The target is a nucleotidyltransferase from Methylobacterium, or possibly one domain of it.

Target sequence: MSAETAIEILDSTFDLFKAMGSGIDLDLQWLEIAKRLQRVRAEARWSADLDFIAVKLKAHAAFYAGTYRRPSGPEPIDAAMARHLDEVVRHYSLLRAHLEQQLPAR

Starting nanobody (VHH), numbered sequentially along the chain: EVKLVESGGGLVQPGGSLRLSCAASGSTFSDLYMGWYRQTPGKQRDLVADINNGGITDYGDSVKGRFTISRDNTKNTVYLQMNSLKPEDTAVYYCYGFDEDFDDYWGQGTQVTVSS

Computed backbone of the complex, before any changes:
């Protein structure tokens, strides 16, 4: 396991999230995000703090995707859903920063 | 206001099973991100399992393959089926929820003790 590998996986996970759209396979995209976060967890030193950050990232991503699961079908992103998107970005950045602390000093 | 109530904890022998329930009231349950954490004395809470509002699940490494989280939106309840219990599973188990308004909700906890 290595923090470098964990960061590479995390960055690719965020790229997948940024490509997440209003399409009907948002559940599949969320599932893939969750599976990749499990790989990040396996590649790094892991703690309760990191668990909580990752859970919040997943939760905000789920609420963002949930707009498209509503019974009336996909809806335009409103201000509340845009805030969930911003929180995904924030928690990705927080998780990345913690993983960077595990890198060798050089 | 959302309230979470856990039930189903207790004393069980190693290798045994328990099913925890967490009933949610005062909110649209289908909008909650739900999960279970556990805490042993002197340690931080650890993620056991969570389930998104679409029913997709995730698990902590130490419980994967032994525990199953599920939800029943018609009963506003999330379940944790715990099989092949080990003494190290002894903890207070907390139900948690997270809603669209960024609010966290925690239950009061239910004790699970795995001991001969």
């Amino acid at each position: 396991m290595s923090a470098e590998t964990a960061i590479e996986i995390l960055d690719s996970t965020f790229d997948l999230f940024k490509a997440m759209g209003s399409g009907i396979d948002l559940d599949l995209q969320w599932l893939e995000i969750a599976k990749r976060l499990q790989r990040v967890r396996a590649e790094a030193r892991w703690s309760a703090d990191l668990d909580f950050i990752a859970v919040k990232l997943k939760a905000h991503a789920a609420f963002y995707a949930g707009t498209y699961r509503r019974p009336s079908g996909p809806e335009p992103i409103d201000a509340a859903m845009a805030r969930h998107l911003d929180e995904v970005v924030r928690h990705y950045s927080l998780l990345r920063a913690h993983l960077e602390q595990q890198l060798p000093a050089r | 206001e959302v309230k979470l109530v856990e039930s189903g904890g207790g004393l069980v022998q190693p290798g045994g099973s328990l099913r925890l329930s967490c009933a949610a009231s005062g909110s649209t349950f289908s909008d909650l991100y739900m999960g279970w954490y556990r805490q042993t004395p002197g340690k931080q809470r650890d993620l056991v399992a969570d389930i998104n509002n679409g029913g997709i699940t995730d698990y902590g490494d130490s419980v994967k393959g032994r525990f199953t989280i599920s939800r029943d939106n018609t009963k506003n309840t999330v379940y944790l089926q715990m099989n092949s219990l080990k003494p190290e599973d002894t903890a207070v188990y907390y139900c948690y929820g997270f809603d669209e308004d960024f609010d966290d909700y925690w239950g009061q906890g239910t004790q699970v003790t795995v001991s001969s």

All structures and effects described here came from computational prediction, and none was measured.

## Candidate 1: Y33Q

The binder's Y33, in CDR1, lay against target residues W30, K58, A59, A62 and F63. Y33Q was predicted to make the nanobody bind worse, so the starting design remained the reference, the best design so far. No reliable bound structure emerged. Glutamine probably could not cover this largely nonpolar helical surface the way a flat aromatic ring did.

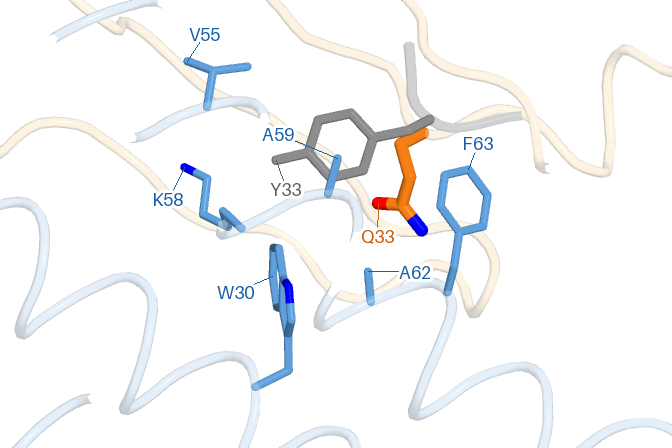
Y33Q beside target W30, V55, K58, A59, A62 and F63, with the old side chain in gray, the new one in orange and target residues in blue. The close-ups each come from a single predicted structure, whose polar contacts are dashed; some don't hold up in repeat predictions, and the text doesn't count them.

## Candidate 2: Y96L+E100V

Both replacements were in the binder's CDR3. Y96 touched the target's V55, while E100 rested on target F63 and hydrogen-bonded through the backbone to target H84. The pair was computed to be unfavorable and was dropped. The binder's placement became uncertain. A smaller side chain at 96 or a beta-branched one at 100 might have been responsible, but the effects could not be separated.

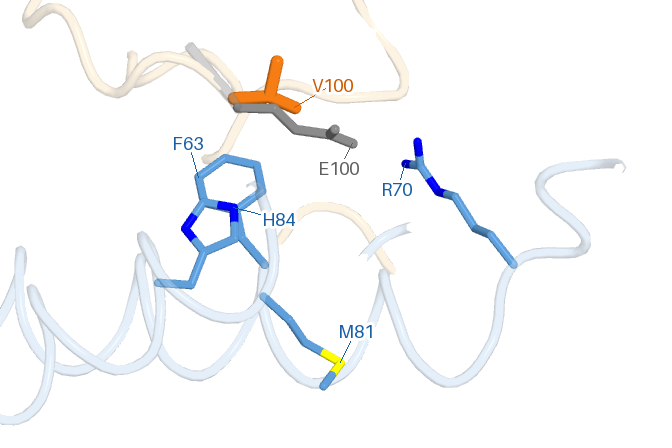
E100V with target F63, R70, M81 and H84.

## Candidate 3: Y33G

This replacement removed the binder's tyrosine side chain from the target patch around W30, A59 and F63. With Y33G, the predicted association deteriorated sharply, and the reference stayed. There was no dependable model of the complex. The loss was larger than with glutamine, suggesting that the position needed bulk and that even a polar side chain was better than none.

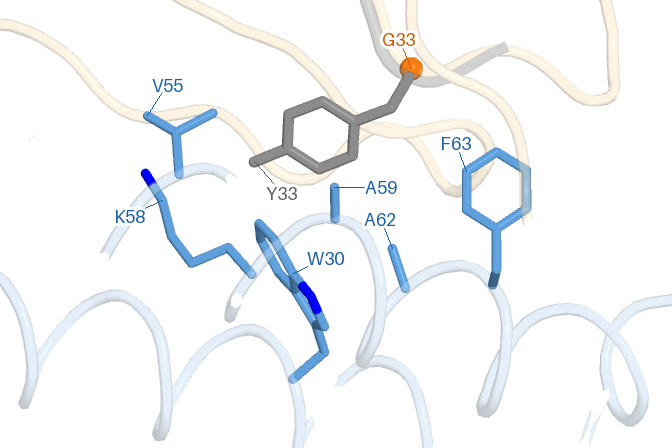
Y33G laid onto the earlier design's pose, with target W30, V55, K58, A59, A62 and F63.

## Candidate 4: D31V+N52L

The binder's D31 in CDR1 only grazed target F63, whereas its N52 in CDR2 sat against target W30 and A62. D31V+N52L yielded a binder expected to grip much less firmly than the reference, and it was discarded. No clear binding geometry was found. Leucine may have fitted poorly where the compact, polar asparagine had been, though valine could also have disturbed CDR1.

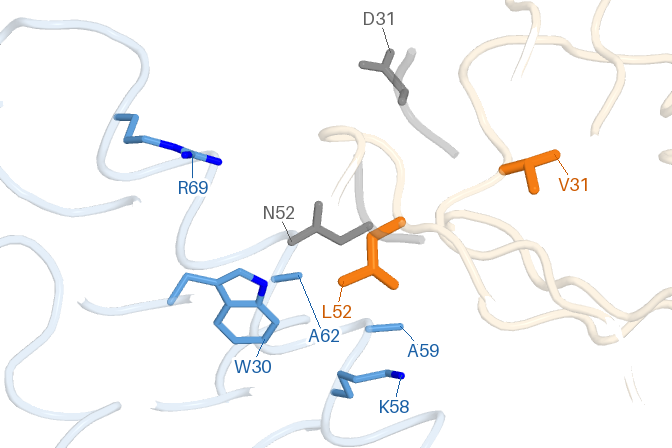
N52L and D31V with target W30, K58, A59, A62 and R69.

## Candidate 5: G54W+F102M

The binder's G54 in CDR2 made only marginal contact with target R69, and its F102 in CDR3 lay against target H60, R83, H84 and E87. Predicted binding under G54W+F102M was improved, and this became the reference.

The new W54 spread over the target's L26, W30, A62, A65, G66 and R69 and formed a hydrogen bond to its D27. M102 kept the same neighbors as the phenylalanine. Tryptophan suited such a site chemically, offering a broad nonpolar face and a hydrogen-bond donor. That added surface was a plausible source of the gain, but neither replacement was tried alone.

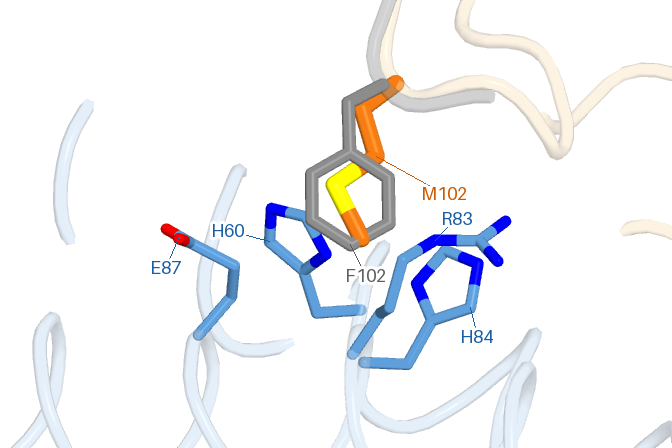
F102M with target H60, R83, H84 and E87.

## Candidate 6: Y33T+Y96F

In the new reference, the binder's Y33 contacted target W30, A59 and A62, and its Y96 contacted target V55. Y33T+Y96F was predicted to make it bind far worse and was not kept. The complex could not be modelled with confidence. Phenylalanine removed only a hydroxyl, whereas threonine removed a whole ring. The earlier losses at 33 made threonine the likelier cause, without clearing Y96F.

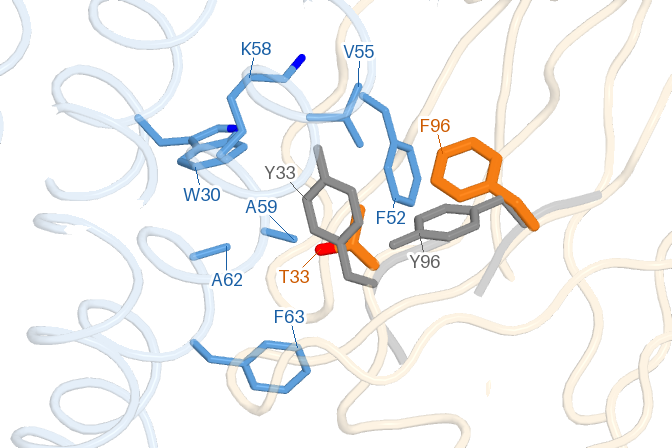
Y33T and Y96F laid onto the earlier design's pose, with target W30, F52, V55, K58, A59, A62 and F63.

## Candidate 7: E100W+M102K

The binder's E100 touched target F63 and made a backbone hydrogen bond to target H84, while its M102 met target H60, R83, H84 and E87. The combination came out strongly unfavorable in the prediction, leaving the reference unchanged. It gave no trustworthy bound arrangement. Tryptophan may have crowded the loop, or lysine may have been poorly accommodated near the target's R83, despite the acidic E87 nearby.

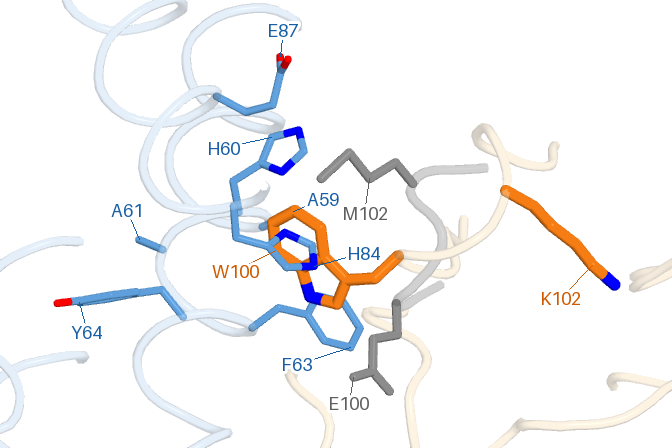
E100W and M102K laid onto the earlier design's pose, with target A59, H60, A61, F63, Y64, H84 and E87.

## Candidate 8: D50K+D99S

The binder's D50 in CDR2 formed a salt bridge with target K58, and its D99 in CDR3 merely brushed target F63. With D50K+D99S, the modelled association weakened greatly, and the pair was set aside. Where the binder sat was no longer clear. Lysine at 50 would have turned an attraction to the target's K58 into a repulsion, a reasonable explanation, although D99S may have contributed.

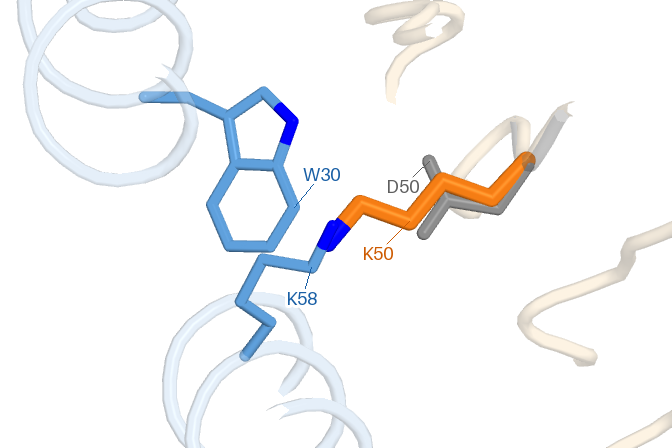
D50K laid onto the earlier design's pose, with target W30 and K58.

## Candidate 9: E100M

Here the binder's E100, with its contact to target F63 and backbone bond to target H84, was replaced alone. E100M yielded a binder predicted to grip about as firmly as the reference, which was retained.

Methionine preserved both interactions, so the negative charge seemed dispensable. Elsewhere, binder L47 took over from Y37 against target V55. The salt bridge from binder D46 to target R41 and the backbone bond from binder Y59 to target Q38 disappeared, with no evident net cost.

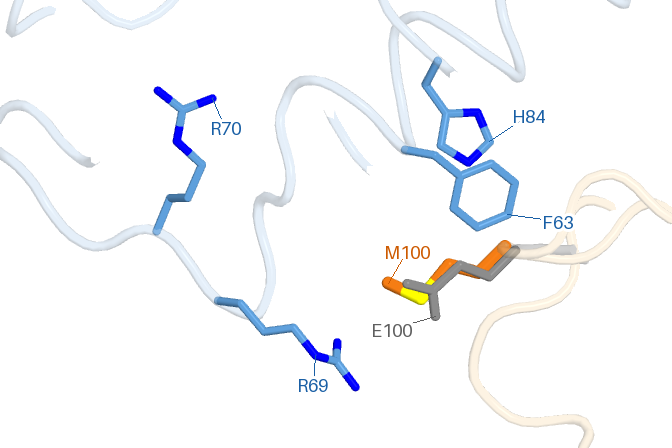
E100M with target F63, R69, R70 and H84.

## Candidate 10: F98S

The binder's F98 in CDR3 nestled against target K56, A59, H60 and F63. Computed binding under F98S was roughly preserved, and the replacement was not carried forward.

Serine gave up the ring's packing but hydrogen-bonded to target K56. Binder L47 gained contact with target V55 and a backbone bond to target D51, and binder W54 settled against target D27. The binder's Y37 lost target V55, its D46 lost target R41, and its E100 lost the bond to target H84. The new interactions may have offset the losses.

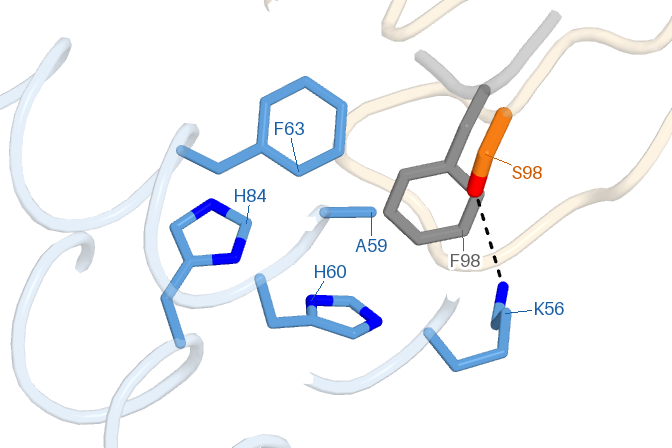
F98S with target K56, A59, H60, F63 and H84.

## Candidate 11: Y59E

The binder's Y59, at the end of CDR2, made a backbone hydrogen bond to target Q38. Y59E was predicted to make the nanobody bind better, and it joined G54W+F102M in the reference.

Glutamate kept that bond and added no contact of its own. Binder D61 gained a backbone bond to target Q38, and binder L47 gained one to target D51 along with packing against target V55. Meanwhile binder Y37 left target V55, and binder Q44 left target S47. The benefit may have been indirect, but the contacts did not clearly explain it.

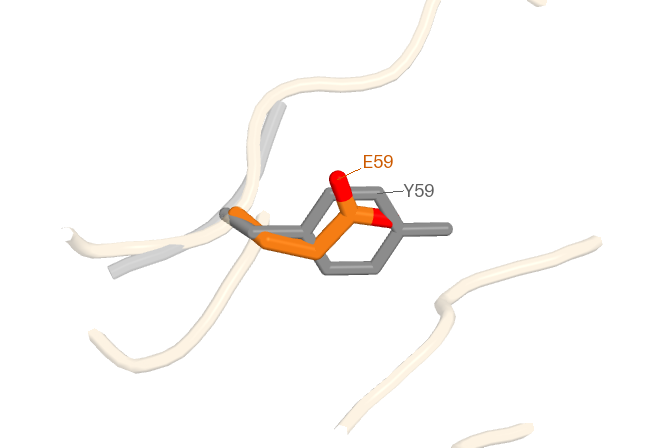
Y59E, with no target residue close enough to be drawn.

## Candidate 12: D50F

This replacement changed only the binder's D50, the salt-bridge partner of target K58. Its computed effect was highly unfavorable, and the reference stood. No convincing complex was obtained. Phenylalanine removed the charge and added bulk, either of which could have hurt. Together with the lysine variant, this suggested that the site preferred a small acidic side chain.

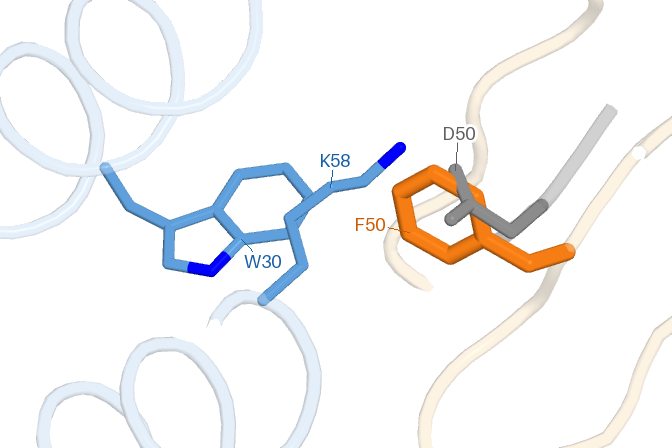
D50F with target W30 and K58.

## Candidate 13: F98N

The binder's F98 still lay against target K56, A59, H60 and F63. With F98N, the association was predicted to deteriorate, so phenylalanine stayed.

Asparagine touched only target A59. Binder Y96 picked up target V55, but binder D61 lost its bond to target Q38. Asparagine apparently surrendered the ring's packing without the compensating bond to target K56 that serine had made, although serine was tested on an earlier reference.

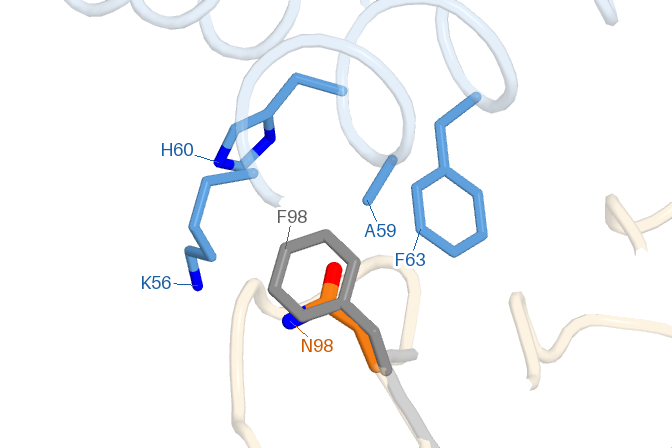
F98N with target K56, A59, H60 and F63.

## Candidate 14: Y33L+D99I

The binder's Y33 covered target W30, K58, A59, A62 and F63, while its D99 was only at the edge of target F63. Y33L+D99I yielded a binder expected to hold on far less firmly, and it was dropped.

Leucine reached only target A59, and isoleucine remained peripheral. The binder shifted, its Q44 losing target A48 and its L47 losing target D51 and V55. Hydrophobicity alone seemed a poor substitute for the broad ring at 33, though D99I could have shared the blame.

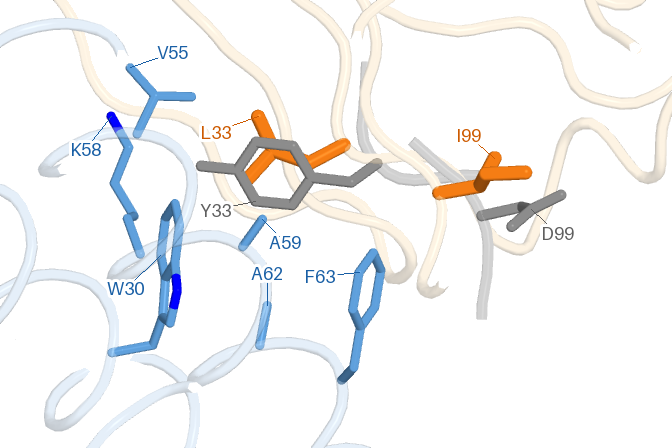
Y33L and D99I with target W30, V55, K58, A59, A62 and F63.

## Candidate 15: M102E

The binder's M102 rested among target H60, R83, H84 and E87. Modelled binding under M102E was essentially preserved, and methionine was kept.

Glutamate still touched target H60 and E87 and formed a salt bridge with target R83, but it also brought its negative charge close to that of E87. The attraction and repulsion may have cancelled. In addition, binder E100 switched its backbone bond from target H84 to R83, and binder Y33 lost contact with target F63.

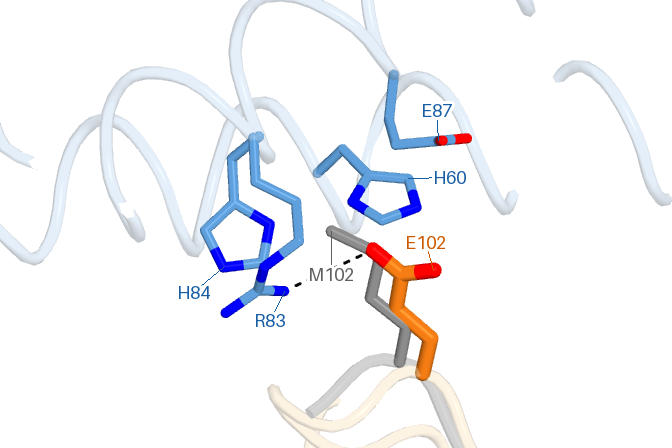
M102E with target H60, R83, H84 and E87.

## Candidate 16: F98Y

This replacement added a hydroxyl to the binder's ring facing target K56, A59, H60 and F63. F98Y was predicted to make the nanobody bind better, and it became the reference.

Tyrosine retained that packing and added a hydrogen bond to target H60. Binder E100 moved its backbone bond to target R83 and leaned on target H84, while binder M102 drew away from both. Binder D46 also came near the like-charged target D51. Tyrosine probably succeeded by combining packing with a polar bond, where serine had traded one for the other and asparagine had offered little of either.

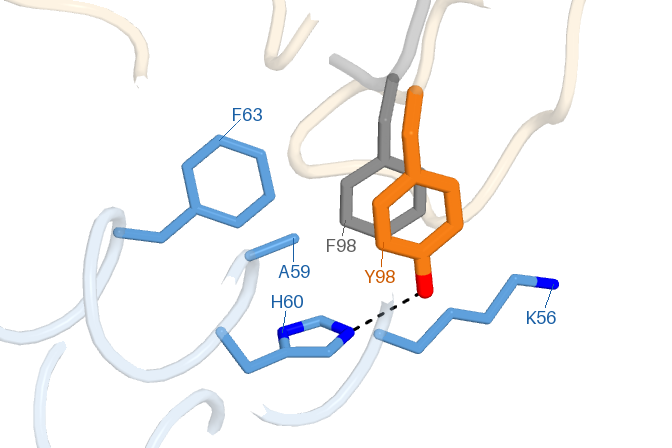
F98Y with target K56, A59, H60 and F63.

## The best design and what the target favored

The best design carried G54W+Y59E+F98Y+F102M. It had a confidently modelled interface and was predicted to bind far better than the starting nanobody.

Final sequence: EVKLVESGGGLVQPGGSLRLSCAASGSTFSDLYMGWYRQTPGKQRDLVADINNWGITDEGDSVKGRFTISRDNTKNTVYLQMNSLKPEDTAVYYCYGYDEDMDDYWGQGTQVTVSS

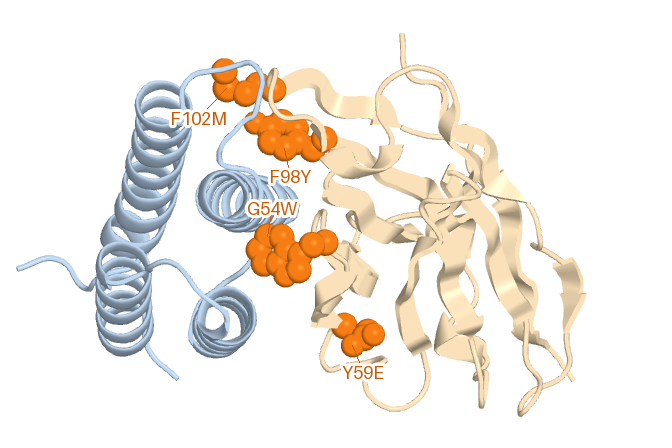
The whole final complex, with the target in pale blue, the binder in pale orange and side chains that differ from the start as orange spheres.

The predictions favored broad aromatic side chains against the target's helices. On the binder, that meant tyrosine at 33 over the target's W30, A59 and A62, and tyrosine at 98 bonding to the target's H60. Tryptophan at 54 extended the interface toward the target's D27 and R69, though it was tested only together with F102M.

They also favored keeping the binder's D50 opposite target K58. The salt bridges from binder D58 to target K58 and from binder D104 to target K56 were present at both start and finish, but were never tested. Glutamate was preferred to tyrosine at binder position 59, for unclear reasons, and positions 100 and 102 each accepted either glutamate or methionine.

The changes to avoid, according to the predictions, were a smaller, nonaromatic side chain at binder position 33, a bulky or positive one at 50, and asparagine at 98. The pairs D31V+N52L, Y96L+E100V and E100W+M102K were also disfavored, with no single replacement shown to be responsible.